Engineer: The target is a LysM peptidoglycan-binding domain-containing protein from Oscillospiraceae.

Target sequence: MVTYPEKLTSGYYRVRKAWKDSKSQVGAYRVLANAKAAADKNPGTHVFTNDGVAIYPVDDATDSGTADYRIHTVVKGDTLWDIAALYLGKGSRYPEIKTLNGLKSNVIYSGWKLKIPN

Starting minibinder: SMKKLRKEFRKMKKKFKKFKSMSKKEKKEAIEKLVNFIMKAKGEMAKFEEKVLDEEFADDVTKKDKKEIKKNEKFVKKLNKFIKKIKKILN

Computed backbone of the complex, before any changes:
Amino acid sequence: MVTYPEKLTSGYYRVRKAWKDSKSQVGAYRVLANAKAAADKNPGTHVFTNDGVAIYPVDDATDSGTADYRIHTVVKGDTLWDIAALYLGKGSRYPEIKTLNGLKSNVIYSGWKLKIPN
Amino acid sequence: SMKKLRKEFRKMKKKFKKFKSMSKKEKKEAIEKLVNFIMKAKGEMAKFEEKVLDEEFADDVTKKDKKEIKKNEKFVKKLNKFIKKIKKILN
Repeated sequence: MVTYPEKLTSGYYRVRKAWKDSKSQVGAYRVLANAKAAADKNPGTHVFTNDGVAIYPVDDATDSGTADYRIHTVVKGDTLWDIAALYLGKGSRYPEIKTLNGLKSNVIYSGWKLKIPN
Repeated sequence: SMKKLRKEFRKMKKKFKKFKSMSKKEKKEAIEKLVNFIMKAKGEMAKFEEKVLDEEFADDVTKKDKKEIKKNEKFVKKLNKFIKKIKKILN
């Protein structure tokens, strides 16, 4: 059973209808209990981890709240262009990777774990 | 054009001669500019190759176009090698 911190020191628990639907976000909370309460008040919403994993309600693990990305660990020599070409079919799609990971810069370093949209 | 980008890279290389003596902030800014330049160069190469290699012109690709593609590939190899060298100096 995976457990989640009651209070985050970085990042947020986000409450949305779907991870890709940022416009449906009703709130972002560092305290898990507050995020759950918000989801209870807003039918059809889910609590997402900072990485986009739906964790509440727990019975919706296979529902629209599941993460829509995979993880790529950056290796020496990677650029966002090359990663986008490999996973997304076109290097020009690298801005999608930047948006999903909140990157402000094109610089990436080996060892980083990047979310790649499916 | 890729000709302009190759000229720009030569200027950037000169600025990187002093990379080791740069402050931490200057090194971060310099790396960011270099990565942005590499991304731009890869994008321009992809645009040129798509234009030249689309199905309608497959048999019409000239010797000049083939040489330019090869030259662009060599240029990207130089860029990748250079950024790896600079990042290695950083750490």

Analyst: All structures and binding effects discussed here are computed predictions, not experimental findings.

Engineer: Quick sanity check on binder replacements p.Glu32Tyr and p.Met39Val: gain, loss, or wash?

Analyst: A predicted loss, so the start remains the parent sequence. Helix 2 trades an acid for an aromatic ring and a flexible methionine for a short, branched valine. Neither design has a reliable pose, so contacts cannot explain the decline.

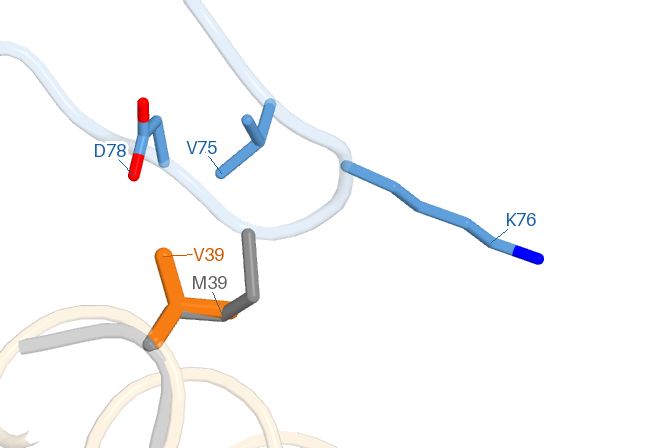
Binder p.Met39Val, overlaid on the new pose near target Val75, Lys76 and Asp78, with the old side chain gray, the new orange and target residues blue. In every panel, a dashed line is a polar contact in that particular model; the text goes by what most predictions agree on, which may be fewer bonds.

Engineer: Is the design with p.Ala46Leu and p.Lys84Ser likely to gain or lose affinity?

Analyst: Likely to lose affinity, by prediction, and both are dropped. Helix 2 gains hydrophobic bulk and helix 3 loses a positive charge, but the binder's placement stays uncertain.

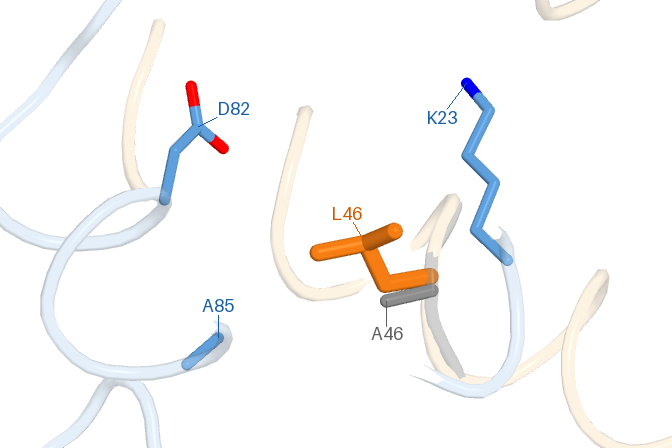
Binder p.Ala46Leu, overlaid on the new pose near target Lys23, Asp82 and Ala85.

Engineer: How would p.Glu32Asp with p.Lys42Met change engagement with the target?

Analyst: The pair weakens predicted engagement and is discarded. It shortens an acid and removes a positive charge, both on helix 2, with no dependable pose to show why that matters.

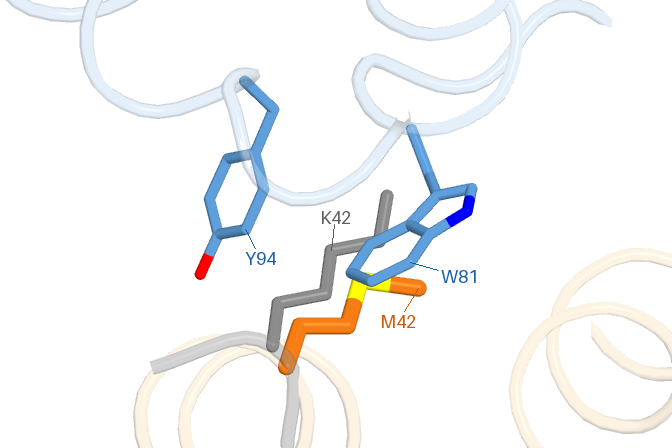
Binder p.Lys42Met, overlaid on the new pose near target Trp81 and Tyr94.

Engineer: Do p.Ile31Glu and p.Glu32Trp reduce affinity?

Analyst: Yes, they reduce modelled affinity, so the parent sequence stands. These helix 2 neighbours exchange hydrophobic and acidic character. Their target partners, if any, are unresolved.

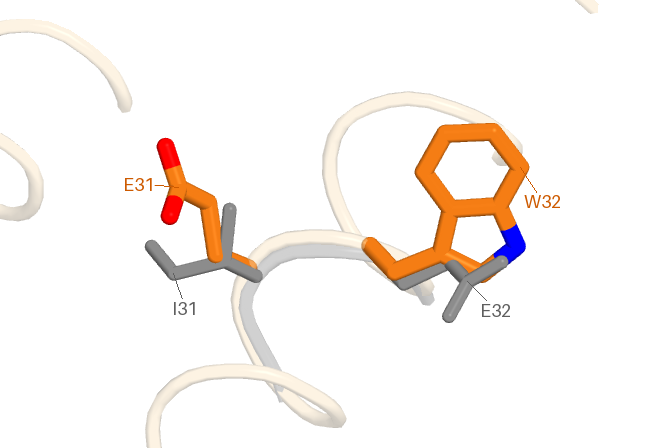
Binder p.Ile31Glu and p.Glu32Trp, overlaid on the new pose, with no target residue close enough to draw.

Engineer: Evaluate p.Gly43Trp with p.Lys84Tyr: better binder, worse binder, or equivalent?

Analyst: About equivalent in the predictions, and neither is kept. Adding aromatic rings to helices 2 and 3 still leaves the binder without a well-defined site.

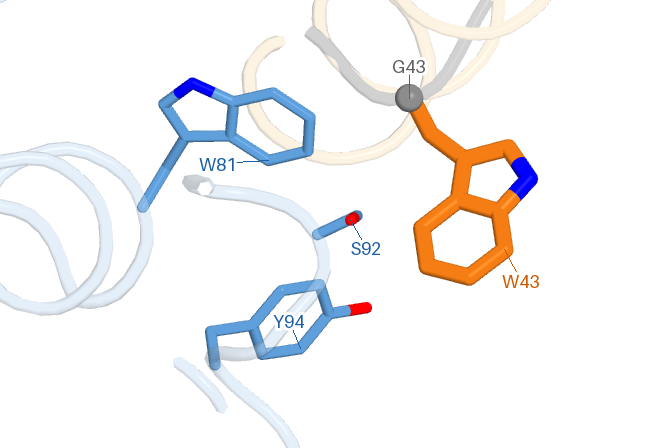
Binder p.Gly43Trp, overlaid on the new pose near target Trp81, Ser92 and Tyr94.

Engineer: What is your verdict on p.Asp60Asn with p.Lys84Ile: a help, a hindrance, or neither?

Analyst: A large help to predicted binding, and this becomes the parent sequence. A defined pose emerges, with Ile84 on binder helix 3 resting against target Lys76 and Gly77. Isoleucine may suit the hydrocarbon stretch of that target lysine, where another lysine could be repelled. Binder Asn60, in a loop, makes no lasting contact, but the replacements arrive together, so neither earns sole credit.

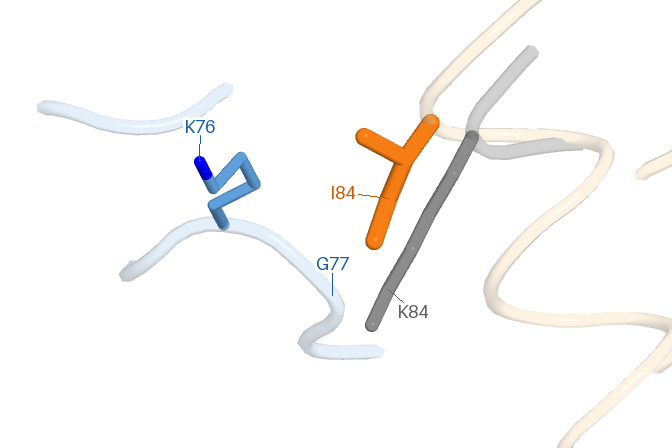
Binder p.Lys84Ile beside target Lys76 and Gly77.

Engineer: Quick check on p.Asn80Asp with p.Ile84Ala: gain, loss, or wash?

Analyst: A large predicted loss, and both are rejected. On binder helix 3, Asn80 only grazes target Gly77, Thr79 and Asp82, and aspartate there puts a negative charge near that same Asp82. Binder Ala84 loses the packing against target Lys76 and Gly77, and the pose moves. Repulsion and lost packing could both contribute.

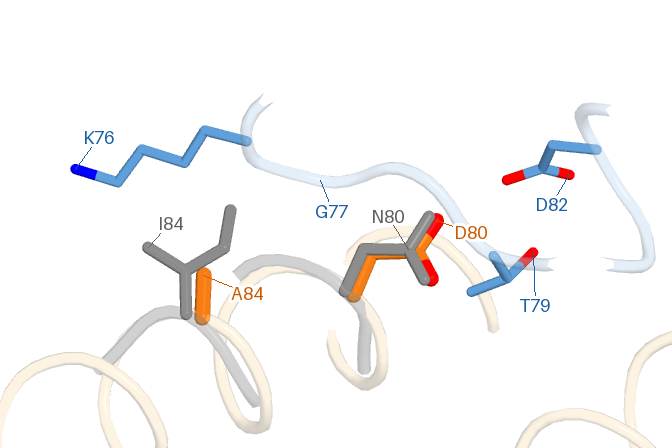
Binder p.Asn80Asp and p.Ile84Ala with target Lys76, Gly77, Thr79 and Asp82.

Engineer: Assess whether p.Ala46Asp with p.Phe57Asn is likely to gain or lose affinity.

Analyst: It is predicted to gain affinity, and both enter the parent sequence. On binder helix 2, Ala46 hardly reaches target Trp81, whereas Asp46 lies against it and forms a hydrogen bond, plausibly because a carboxylate suits the indole NH. The pose adjusts, bringing binder Met39 against target Thr79. Binder loop position 57 has no persistent contact either way, though an indirect effect is possible.

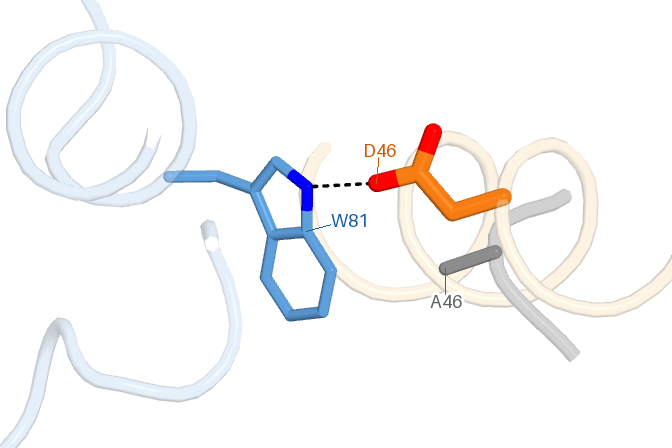
Binder p.Ala46Asp beside target Trp81.

Engineer: How would p.Val35Trp and p.Lys42Ile change engagement?

Analyst: They greatly weaken modelled engagement and are dropped. On binder helix 2, Val35 nestles against target Asn106 and Val107. Binder Lys42 hydrogen-bonds to target Thr79, lies against Trp81 and Asp82, and forms a salt bridge with the latter. After the replacements, no reliable pose remains. Tryptophan may be too bulky, and isoleucine cannot supply the charge.

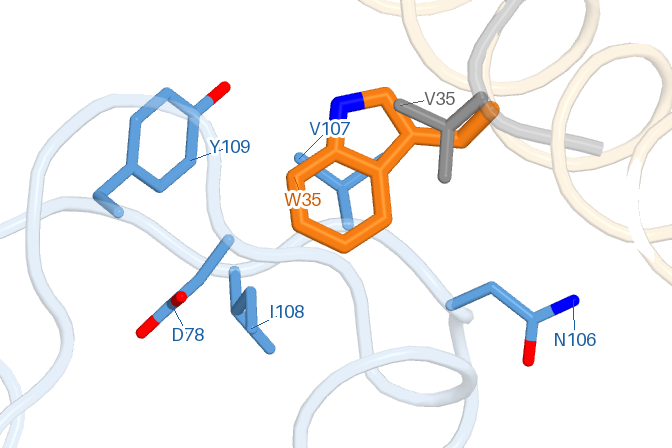
Binder p.Val35Trp, overlaid on the earlier pose with target Asp78, Asn106, Val107, Ile108 and Tyr109.

Engineer: Do p.Glu32Lys and p.Leu90Lys reduce affinity?

Analyst: Yes, predicted affinity falls, so neither stays. Binder position 32 still touches target Val107 despite the charge reversal. On binder helix 3, position 90 trades packing against target Tyr109 for a hydrogen bond, and the pose moves. That bond may be a poor substitute for nonpolar contact, although the reversed charge could also matter.

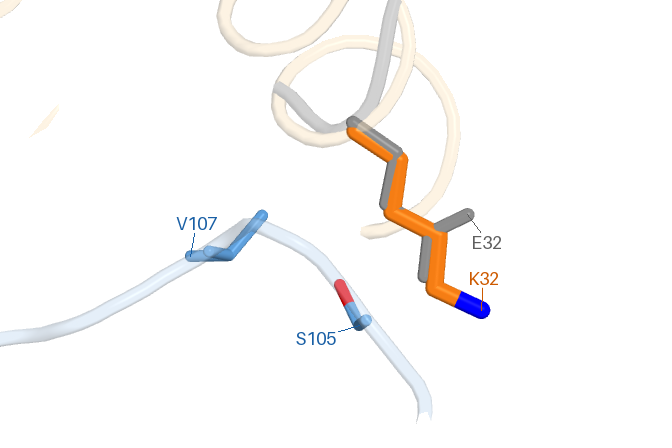
Binder p.Glu32Lys, overlaid on the new pose near target Ser105 and Val107.

Engineer: Evaluate p.Glu32Asp with p.Lys42Arg: better, worse, or equivalent?

Analyst: A much worse binder by prediction, leaving the parent sequence unchanged. Binder Asp32 hydrogen-bonds to target Ser105 but gives up packing against Val107. Binder Arg42 retains contact with target Trp81 and the Asp82 salt bridge, but loses the Thr79 hydrogen bond and Asp82 packing. In the altered pose, binder Met39 also leaves target Thr79.

Binder Leu53 gains contact with target Tyr12, and binder Asp59 forms a salt bridge with target Arg14, apparently without compensating. Both replacements preserve charge, which suggests that length and shape matter at one or both positions.

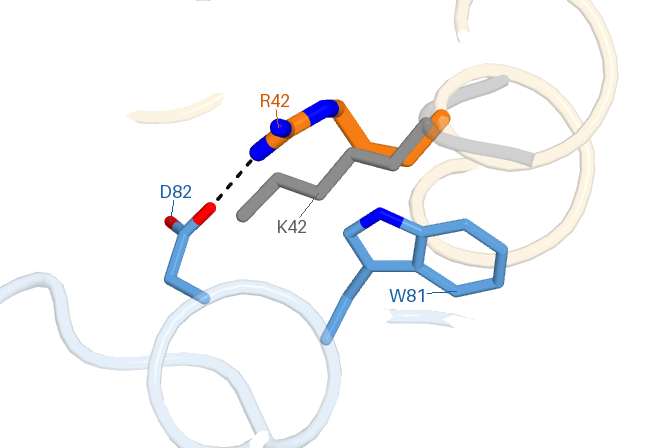
Binder p.Lys42Arg, overlaid on the new pose near target Trp81 and Asp82.

Engineer: Your verdict on p.Val35Ala with p.Asp46Ala: help, hindrance, or neither?

Analyst: A hindrance to predicted binding, so both are set aside. Binder Ala35 still meets target Asn106 and Val107, while binder Ala46 touches target Trp81 without the hydrogen bond. The pose changes, adding packing between binder Lys42 and target Thr79. The missing bond or the smaller surface at position 35 could account for the decline.

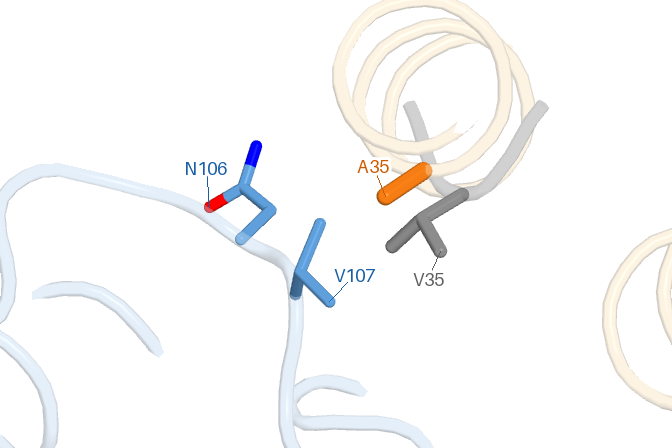
Binder p.Val35Ala beside target Asn106 and Val107.

Engineer: Quick check on p.Glu32Ile with p.Leu90Trp: gain, loss, or wash?

Analyst: A large computed loss, and neither is retained. Binder Ile32 keeps the contact with target Val107, while binder Trp90 only brushes target Tyr109, where leucine sits snugly. The bigger ring may fit poorly, but these contacts do not fully explain so large a drop.

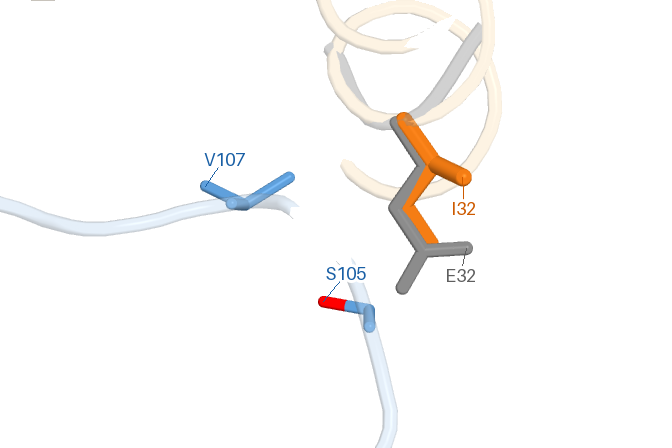
Binder p.Glu32Ile beside target Ser105 and Val107.

Engineer: Is the design with p.Ile83Leu and p.Lys87Gln likely to gain or lose affinity?

Analyst: It is expected to gain affinity, and both helix 3 replacements join the parent sequence. Binder Ile83 has no stable contact, whereas Leu83 settles against target Gly77. Leucine branches farther from the backbone, which may help it reach the glycine. Binder Lys87 hydrogen-bonds to the target Ile108 backbone and leans on Tyr109; glutamine gives up both and only skims target Lys76, Gly77 and Ile108.

Elsewhere, binder Glu32 gains a hydrogen bond to target Ser105, and binder Glu55 and Ala58 meet target Arg30 and Tyr12, respectively. The benefit cannot be assigned to either replacement alone.

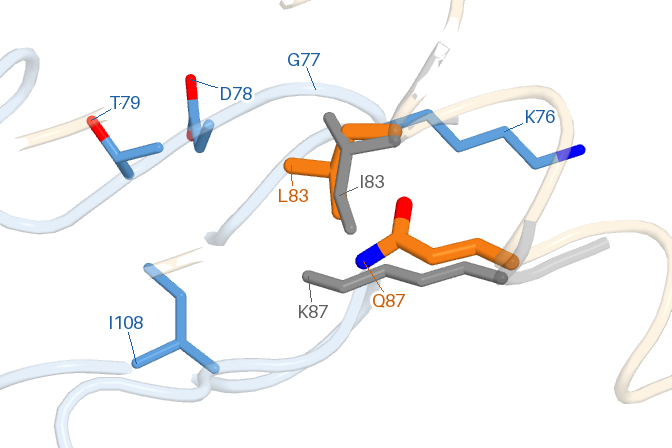
Binder p.Ile83Leu and p.Lys87Gln, overlaid on the new pose with target Lys76, Gly77, Asp78, Thr79 and Ile108.

Engineer: How would p.Ile31Leu and p.Glu50Asp change engagement?

Analyst: They leave predicted engagement about unchanged and are not adopted. On binder helix 2, Leu31 keeps contact with target Val107 and adds Tyr109, while the shorter binder Asp50 loses a faint touch on target Arg30. As the pose moves, binder Met39 reaches target Leu80, and binder Gln87 meets target Lys76 and hydrogen-bonds to the Gly77 backbone. However, binder Asp54, Glu55 and Ala58 lose contacts with target Tyr12 and Arg30. The gains and losses may cancel.

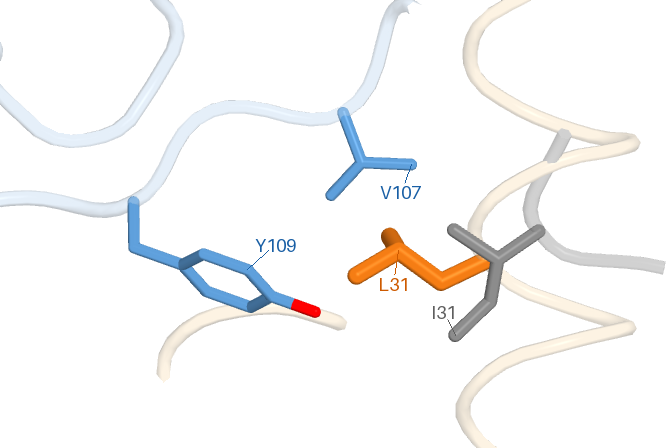
Binder p.Ile31Leu beside target Val107 and Tyr109.

Engineer: Do p.Val35Ala and p.Leu83Lys reduce affinity?

Analyst: Yes, predicted affinity drops sharply, and both are rejected. Binder Ala35 still touches target Asn106 and Val107, while binder Lys83 exchanges packing against target Gly77 for a hydrogen bond to the Asp78 backbone. The pose rearranges, giving binder Met39, Lys42 and Asn80 new contacts with target Leu80, Thr79 and Gly77, respectively.

Meanwhile, binder Met39 leaves target Thr79, and binder Glu32 and Asp54 lose hydrogen bonds to target Ser105 and Tyr12. Those losses, with less nonpolar surface at the replaced positions, may outweigh the additions.

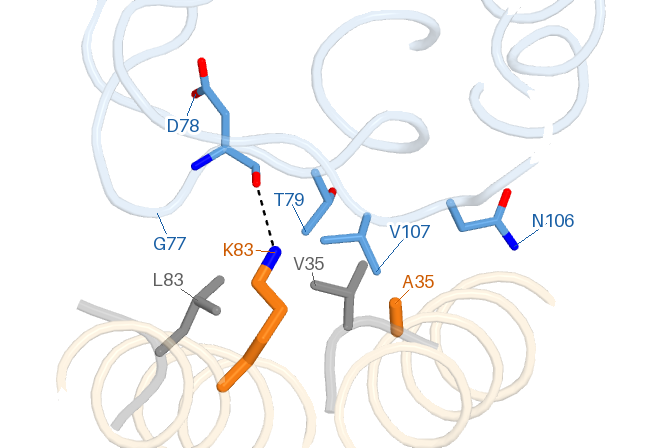
Binder p.Val35Ala and p.Leu83Lys with target Gly77, Asp78, Thr79, Asn106 and Val107.

Engineer: Which design comes out best overall?

Analyst: The one carrying p.Ala46Asp, p.Phe57Asn, p.Asp60Asn, p.Ile83Leu, p.Lys84Ile and p.Lys87Gln. It is predicted to bind far better than the start, with a confidently modelled interface.

Its sequence: SMKKLRKEFRKMKKKFKKFKSMSKKEKKEAIEKLVNFIMKAKGEMDKFEEKVLDEENADNVTKKDKKEIKKNEKFVKKLNKFLIKIQKILN

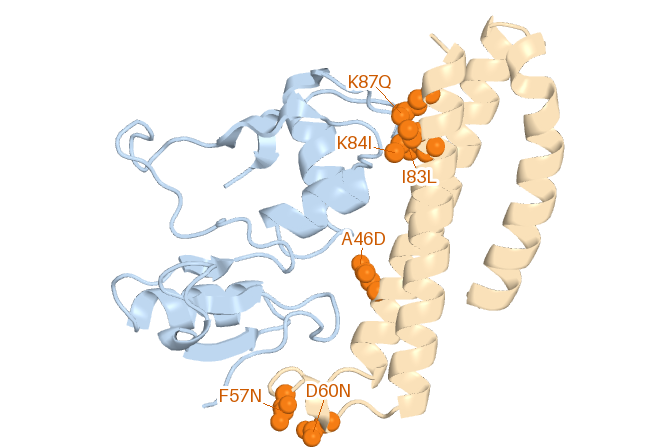
The whole final complex, with the target pale blue, the binder pale orange and side chains that differ from the start as orange spheres.

Engineer: What does this target want from a binder?

Analyst: The predictions favor medium-sized nonpolar side chains against the target's loops. Binder Leu83 and Ile84 cover target Lys76 and Gly77, and binder Ile31 and Val35 cover the patch around target Val107. Binder Met39 spans target Thr79, Trp81, Tyr94 and Asn106.

They also favor well-placed polar groups: binder Lys42 for target Asp82, binder Asp46 for target Trp81, and binder Glu32 and Asn36 for target Ser105 and Asn106. Binder Glu49 and Glu73 hydrogen-bond to target Ser10, while the binder loop containing Leu53, Asp54, Glu55 and Ala58 lies around target Tyr12 and Arg30.

On the binder, the predictions argue against an acid at 80, alanine at 35, 46 or 84, tryptophan at 35, lysine at 83, and lysine or tryptophan at 90. Every design replacing binder Glu32 or Lys42 also fares worse, even with charge preserved. Because all replacements come in pairs, these preferences remain inferences about the individual positions.